Interviewer: The target is phosphopantetheine adenylyltransferase from Campylobacter jejuni.

Target sequence: MTCLYPGTFDPITNGHLDVIKRALKIFDEVIVAIAKSEHKKPCYDLEKRKELALLATQNLKNVKIIAFDNLLVDLAKELKVNTIIRGLRAVSDFEYELQIGYANHALWEDMETIYLMPSLKHAFISSSIVRSIVAHGGDVSSLVPKEILPFLKDQSCM

Starting minibinder: RRPELLREALFESRGNTFLVRFYAFEGDRPPKRFGAVSLPNGDELLAPIIDPTFPEAEVQRRARRVVALGAAFVERARQ

The two are predicted to dock like this:
């Protein structure tokens, strides 16, 4: 079984890594799908976000990193993967996530979204918090995989 | 805000029994609903497996798909 984990990953965090590791307890393969995000300009460009994700997952078997710029449903159809994994943070609006899951099902009836609650330790980590701390010269070593720390400091975006 | 428990049901997959709990945020129109499957390690799989517009056969089909993921977890944990 293969699952698809879509997101912006701007950058990948310890919260994302926790979701990937939990998914690997269920699925044989996790495809991390990095969105180009046409409507929101990411802080890190697509190639940087892919590089960071590869570094963060380099010690995990059966993780693939891809990029996409089409609808998630269309990507899922191309890959012949009908299971989507989403992480829920403690501050996430689960009601909004449910609405997105039902919308995707309406576009493709066989598409299923599975929500994973991260451990409490990682439940409050978001890319936007990481970006904000880095932008102010702060220390994110507890929030991101150690492998990516050296590569975050060259970006300033607000 | 806490979801309300609508019902529970037992499902079997590959020799394992799973409790599926069905929840709703009933204050909204339409109500937002989901199911939850607890794994033996304490993790939960949440999914949109129940909706006011779904016939019972659809609810059962979706629940069985999530329960099959629970069975996959048990199999992998035994390896």
């Amino acid at each position: 079984m293969t699952c698809l984990y879509p997101g912006t990953f701007d950058p990948i965090t310890n919260g994302h890594l926790d979701v990937i590791k939990r998914a690997l307890k269920i699925f044989d393969e996790v495809i991390v799908a990095i969105a180009k995000s046409e409507h929101k300009k990411p802080c890190y460009d697509l190639e940087k976000r892919k590089e960071l994700a590869l570094l963060a997952t380099q010690n995990l078997k059966n993780v693939k990193i891809i990029a996409f710029d089409n609808l998630l449903v269309d990507l899922a159809k191309e890959l012949k993967v009908n299971t989507i994994i989403r992480g829920l943070r403690a501050v996430s609006d689960f009601e909004y996530e449910l609405q997105i899951g039902y919308a995707n099902h309406a576009l493709w009836e066989d598409m299923e979204t599975i929500y994973l609650m991260p451990s409490l330790k990682h439940a409050f980590i978001s890319s936007s918090i990481v970006r904000s701390i880095v932008a102010h010269g702060g220390d994110v070593s507890s929030l991101v995989p150690k492998e990516i720390l050296p590569f975050l400091k060259d970006q300033s975006c607000m | 805000r806490r979801p309300e428990l609508l019902r529970e049901a037992l499902f079997e997959s590959r020799g394992n029994t799973f409790l599926v709990r069905f929840y709703a945020f009933e204050g909204d129109r339409p109500p937002k609903r989901f199911g939850a499957v607890s794994l033996p390690n304490g993790d939960e799989l949440l999914a949109p497996i129940i909706d006011p517009t779904f016939p019972e056969a659809e609810v059962q089909r979706r629940a069985r798909r999530v329960v099959a993921l629970g069975a996959a977890f048990v199999e992998r944990a035994r390896q």

Designer: All the structures and binding effects here are computed predictions, with no experimental measurements behind them.

Interviewer: The first round is R76K. The binder's helical Arg76 rests on target Ile26, forms a salt bridge with Asp28 and hydrogen-bonds to the Leu24 backbone. Should this replacement go into affinity maturation?

Designer: Yes; it is predicted to boost binding, so it enters the parent sequence, our running best. Lysine gives up the hydrogen bond but keeps the salt bridge and lies against target Lys25 and Ile26. Two salt bridges elsewhere disappear, yet the slimmer cation may fit this spot better.

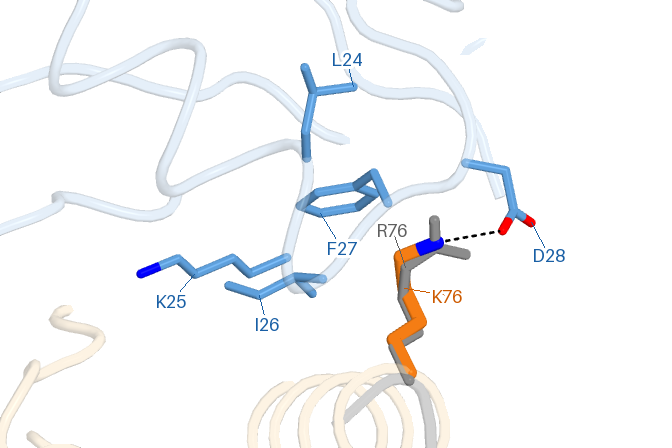
R76K beside target Leu24 through Asp28, with the old side chain in gray, the new one in orange and target residues in blue. Only one of the repeated predictions is pictured each time, with dashes for its possible hydrogen bonds; the text counts only contacts that most of the models share.

Interviewer: Binder Arg1, in a loop, pairs with target Glu95, while Arg65 on the binder's helix grazes target Asp110. Verdict on R1P with R65M?

Designer: Strongly detrimental, by prediction. No reliable binding pose emerges. Proline cannot form the salt bridge, and removing two positive charges near acidic residues may be costly, though their effects can't be separated.

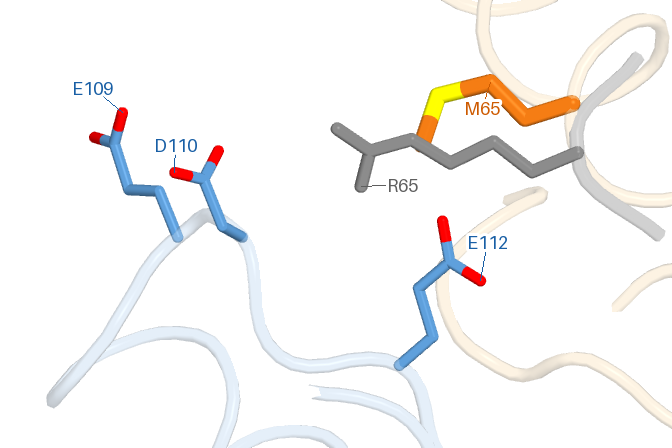
R65M near target Glu109, Asp110 and Glu112.

Interviewer: Ala47, on a binder strand, lightly brushes the target strand from Glu112 to Tyr115. In which direction does A47G push binding?

Designer: Nowhere; predicted binding stays about level, and alanine remains. Glycine skims target Thr113 and Ile114, while contacts elsewhere come and go. The methyl group probably contributes little.

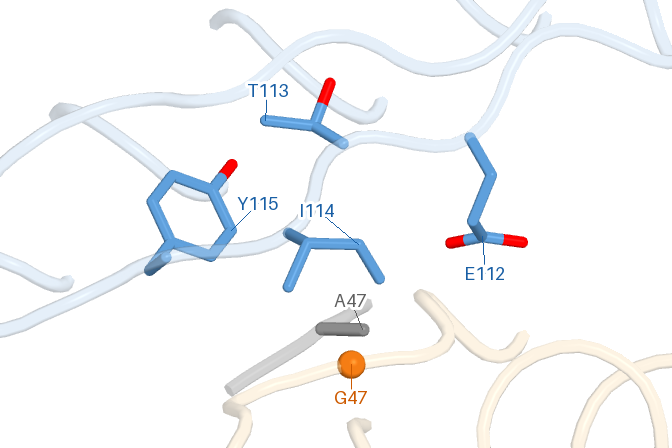
A47G opposite target Glu112 through Tyr115.

Interviewer: On the binder's helix, Val66 just reaches target Ile114, and Lys76 meets target Lys25, Ile26 and Asp28. Say whether V66T with K76R raises binding.

Designer: It doesn't; it lowers predicted binding. Threonine makes only faint contact, and arginine keeps the salt bridge to target Asp28. Undoing the earlier lysine gain is a likely cost, and a hydroxyl beside the target's nonpolar Ile114 may add to it.

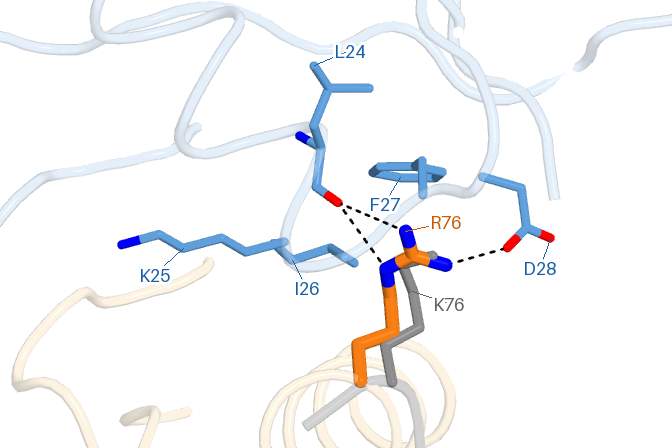
K76R with target Lys25, Ile26 and Asp28.

Interviewer: I'm thinking about E58G with K76L, both in the binder's helix. Glu58 sits near the target's like-charged Glu109, and Lys76 pairs with target Asp28. Worth it?

Designer: Probably not; binding is predicted to fall sharply. The complex has no dependable arrangement. Leucine cannot pair with aspartate, and glycine tends to loosen helices, which may outweigh any relief from repulsion.

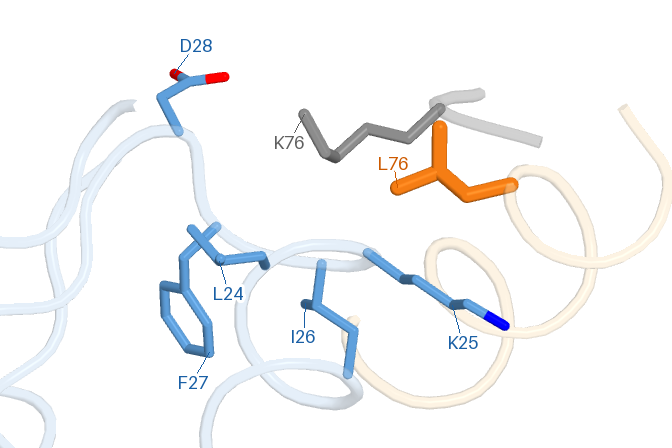
K76L beside target Lys25, Ile26 and Asp28.

Interviewer: The binder's strand residue Leu45 nestles against target Ile26 and Ile114. Should L45M go into affinity maturation?

Designer: Optional; computed binding seems unaffected, and the parent sequence keeps leucine. Methionine reaches the same two isoleucines, suggesting that either long, nonpolar side chain can cover this patch.

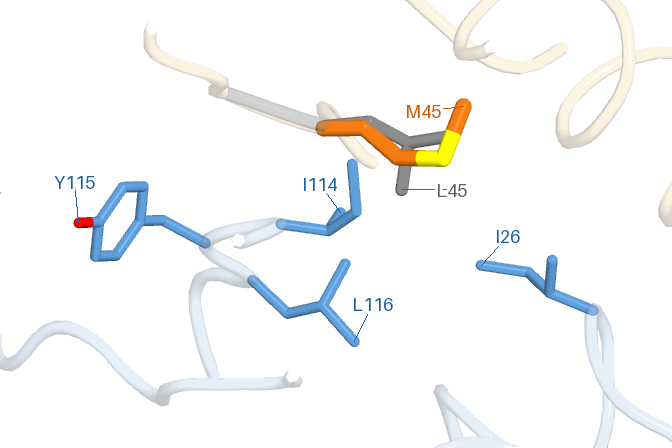
L45M with target Ile26 and Ile114.

Interviewer: In the binder's helix, Arg62 leans on and hydrogen-bonds to target His105 and pairs with Glu112. Binder Arg65 grazes target Asp110. Verdict on R62H plus R65P?

Designer: Detrimental in the predictions. His62 finds no stable partner, while Pro65 rests on target Glu112. Histidine probably lacks the reach and charge of arginine, and proline may distort the helix.

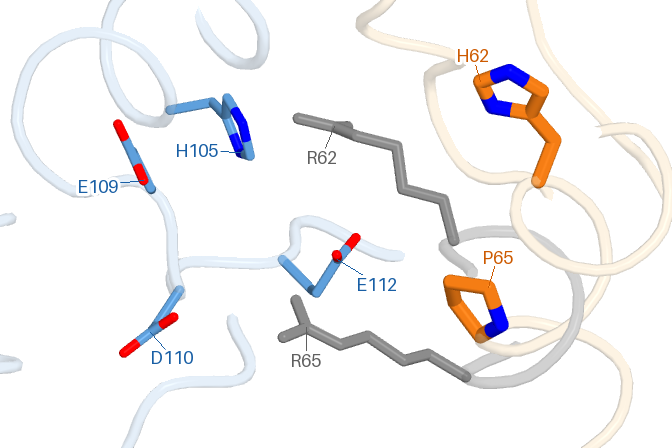
R62H and R65P near target His105, Asp110 and Glu112.

Interviewer: The binder's loop residue Ile49 skims target Tyr102 and Glu112, and its helical Ala72 skims target Met1, Lys25 and Ile26. In which direction do I49L and A72N push binding?

Designer: Upward, as modelled, so both join the parent sequence. Leu49 only brushes target Glu112, and Asn72 has the same faint contacts as alanine. These contacts don't explain the gain, and neither replacement can take sole credit.

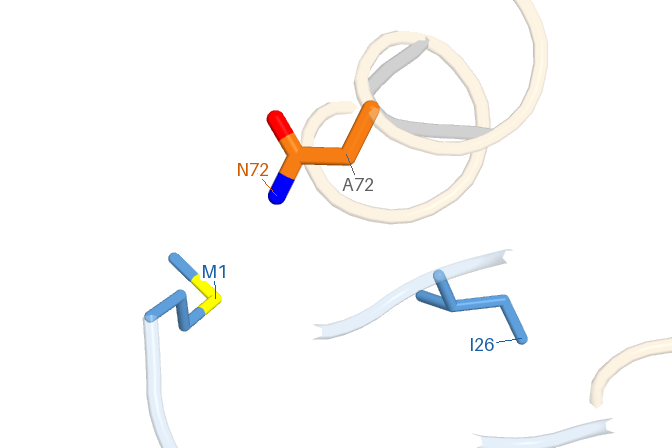
A72N near target Met1 and Ile26.

Interviewer: Binder Leu45 covers target Ile26 and Ile114, and binder Arg65 now hydrogen-bonds to the target backbone at Asp110. Say whether L45H with R65Q raises binding.

Designer: It doesn't; predicted binding drops steeply. There is no trustworthy pose to inspect. Polar histidine may suit the isoleucines poorly, while glutamine removes a positive charge near an acidic stretch.

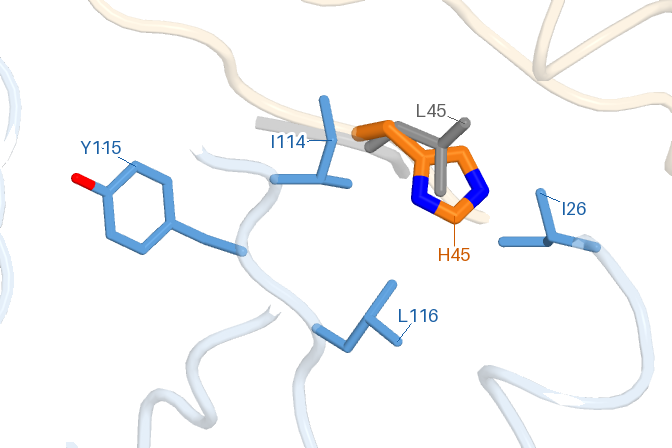
L45H beside target Ile26 and Ile114.

Interviewer: The binder's Leu46 lies against target Phe94 and Tyr115, and its strand makes a backbone hydrogen bond to Tyr115. Is L46E worth it?

Designer: Probably not; binding is expected to fall. Glutamate keeps those contacts, and binder Arg61 even gains a salt bridge to target Asp110. The likely penalty is drawing a short, negatively charged side chain out of water and against aromatic rings.

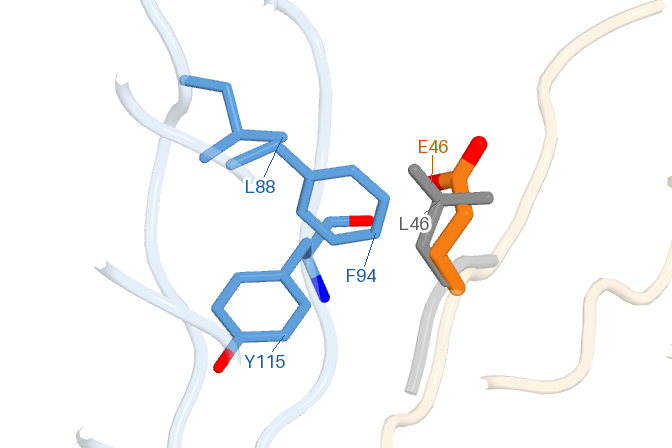
L46E with target Leu88, Phe94 and Tyr115.

Interviewer: Binder Leu46 has those aromatic partners, while Asn72 hardly reaches target Met1, Lys25 and Ile26. Should L46G with N72F go into affinity maturation?

Designer: No; the pair is predicted to undermine binding severely. The binder's placement becomes uncertain. Glycine leaves nothing to cover the rings and may weaken the strand, although the bulky phenylalanine could also interfere.

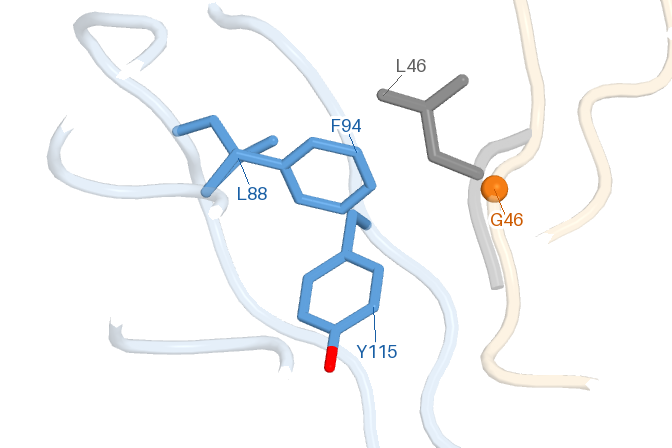
L46G opposite target Leu88, Phe94 and Tyr115.

Interviewer: Binder Arg1 pairs with target Glu95, and Arg33, on a binder strand, hydrogen-bonds through its backbone to target Tyr102. Verdict on R1K with R33I?

Designer: Detrimental to computed binding. Both interactions survive, so the contacts offer no clear explanation, and either replacement could be responsible.

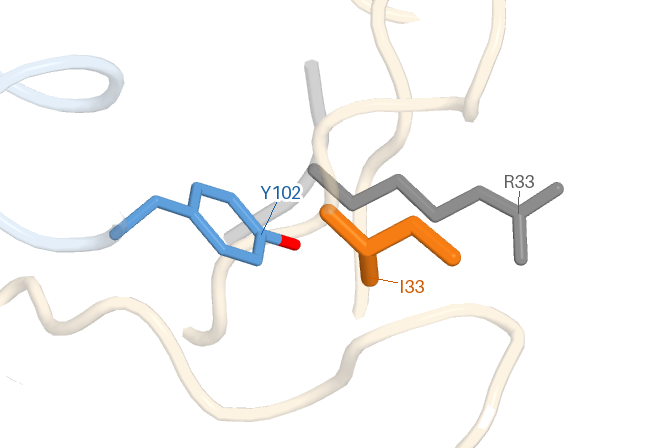
R33I beside target Tyr102.

Interviewer: Now R33I comes with K76R. Binder Arg33 has that backbone bond, and Lys76 lies along target Lys25, Ile26 and Phe27 while pairing with Asp28. Which way does binding move?

Designer: Downward, by prediction. Ile33 keeps the backbone bond. Arg76 retains the salt bridge and bonds to the target's Leu24 backbone, but loses Phe27. That fits a preference for lysine here, though isoleucine may share the blame.

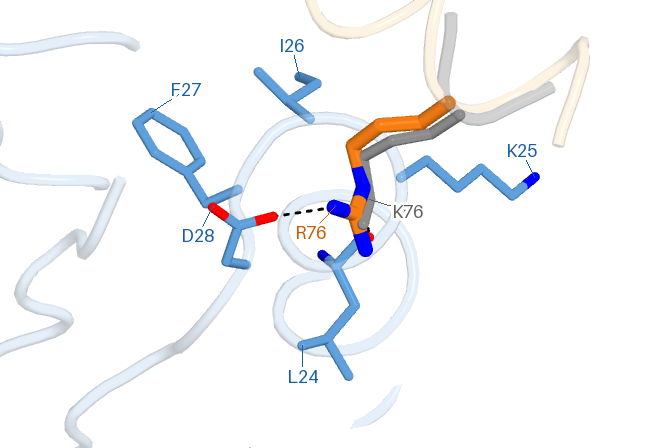
K76R with target Leu24, Phe27 and Asp28.

Interviewer: The binder's strand residue Lys32 contacts target Glu95 and Gln99, and the backbone of its loop residue Ile50 bonds to target Tyr102. Say whether K32R with I50K raises binding.

Designer: It doesn't; modelled binding declines. Arg32 shifts to target Leu98 and Tyr102, and Lys50 keeps the backbone bond. Binder Asp51 and Val66 lose their packing, so the pair may disturb the wider fit.

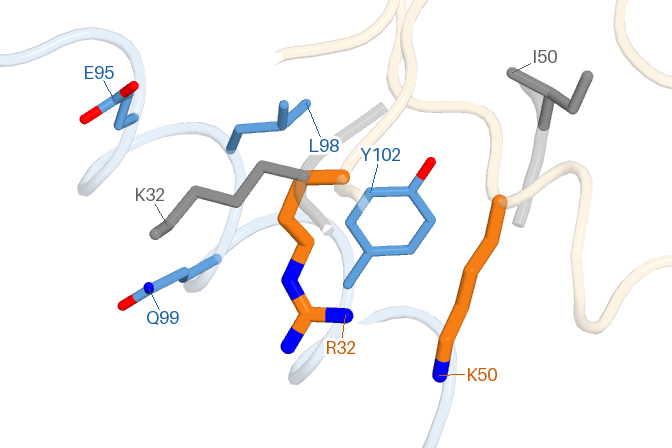
K32R and I50K among target Glu95, Leu98, Gln99 and Tyr102.

Interviewer: I'm considering R33K with A47Y. Binder Arg33 bonds through its backbone to target Tyr102, and Ala47 brushes target Glu112 through Tyr115. Worth it?

Designer: Not for binding; little change is expected, so neither is kept. Lys33 preserves the bond, and even tyrosine only skims the target strand. Taken with the glycine result, this suggests that size matters little at binder position 47.

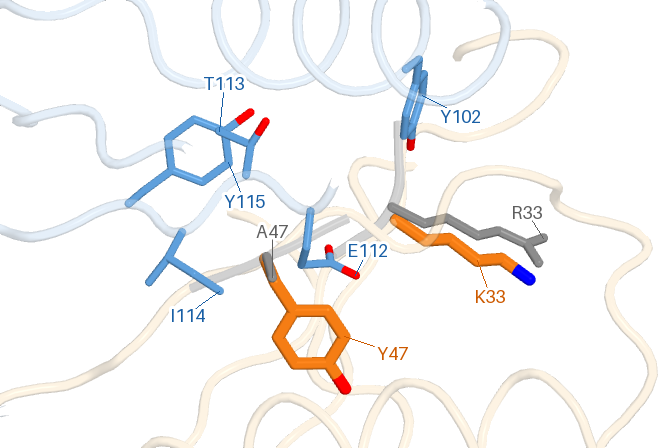
A47Y and R33K with target Tyr102 and Glu112 through Tyr115.

Interviewer: Binder Leu46 meets target Phe94 and Tyr115, and Lys76 spans target Lys25 through Asp28. Should L46Y with K76F go forward for maturation?

Designer: No; predicted binding suffers badly. Tyr46 retains leucine's contacts, but Phe76 touches only target Lys25. Losing the salt bridge and its surrounding packing is a plausible cause, although tyrosine may carry its own cost.

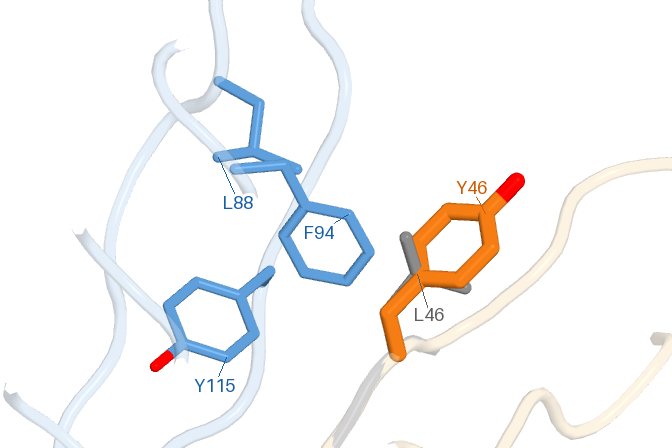
L46Y beside target Leu88, Phe94 and Tyr115.

Interviewer: Phe54, in a binder loop, currently makes glancing contact with target His105. Verdict on F54Y?

Designer: Beneficial, as computed, and it enters the parent sequence. Tyr54 settles against target Tyr102, and binder Pro48 gains contact with target Gly101. The hydroxyl may favor a ring position that seats the loop better on the target helix, though it shows no hydrogen bond to the target.

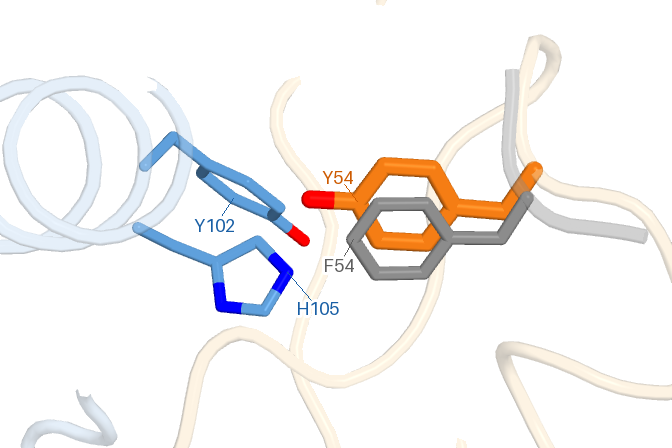
F54Y near target Tyr102 and His105.

Interviewer: Binder Leu45 covers target Ile26 and Ile114, while Arg62 rests on target His105 and pairs with Glu112. In which direction do L45V and R62Y push binding?

Designer: Steeply downward, in the prediction. Val45 contacts target Ile114 and Leu116 but loses Ile26. Tyr62 touches target Glu112 without a salt bridge and leaves His105. Shorter reach at one position and lost charge at the other may both contribute.

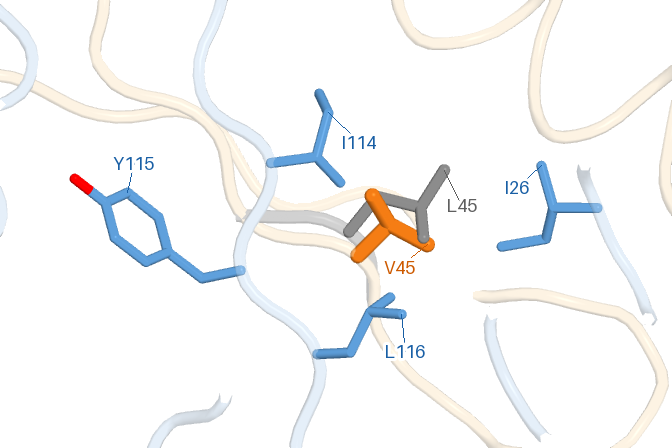
L45V with target Ile26, Ile114 and Leu116.

Interviewer: The binder's own Asp28, in a loop, sits near the target's like-charged Glu95, and binder Leu46 lies on target Phe94 and Tyr115. Is D28S with L46R worth it?

Designer: Probably, yes. A gain in binding is predicted, and both are kept. Ser28 hydrogen-bonds to target Glu95, plausibly turning repulsion into attraction. Arg46 preserves the aromatic contacts and backbone bond, perhaps because a long cation suits these rings better than glutamate does. Neither replacement appears alone, so the credit stays with the pair.

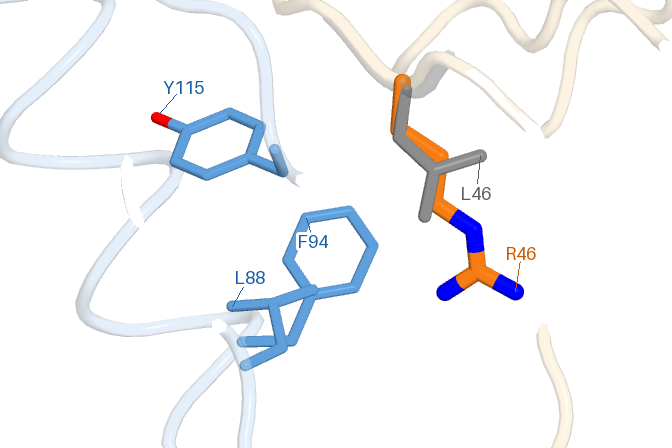
L46R against target Leu88, Phe94 and Tyr115.

Interviewer: Which design ranks best overall?

Designer: The one carrying D28S, L46R, I49L, F54Y, A72N and R76K. Its predicted binding is far better than the starting design's, and its interface is modelled with confidence.

Final sequence: RRPELLREALFESRGNTFLVRFYAFEGSRPPKRFGAVSLPNGDELRAPLIDPTYPEAEVQRRARRVVALGANFVEKARQ

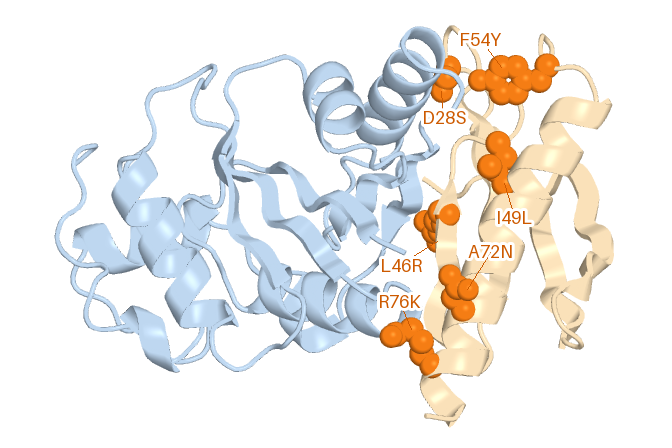
The final complex, with the target in pale blue, the binder in pale orange and side chains that differ from the start as orange spheres.

Interviewer: What does this target want from a binder?

Designer: The predictions favor nonpolar cover for target Ile26 and Ile114, with leucine or methionine at binder position 45, supported by Leu69 and Phe73. Binder position 46 makes the backbone bond to target Tyr115 and accommodates leucine or arginine against the aromatic rings. Binder Phe25 and Phe34, which are never varied, cover target Phe94 and Leu98, and tyrosine is preferred at binder position 54, beside target Tyr102.

Around that core, they favor partners for the target's acids: binder Lys76 for target Asp28, Arg62 for target Glu112, and Arg1 and a neutral Ser28 for target Glu95. Binder Arg65 adds hydrogen bonds, while position 47 seems permissive.

The clearest things to avoid in the binder are glutamate at 46 and arginine in place of Lys76. With less certainty, because the replacements come in pairs, the predictions also disfavor short or polar residues at 45, glycine at 46, isoleucine at 33, glycine or proline in the helix, and loss of positive charge at 62, 65 or 76.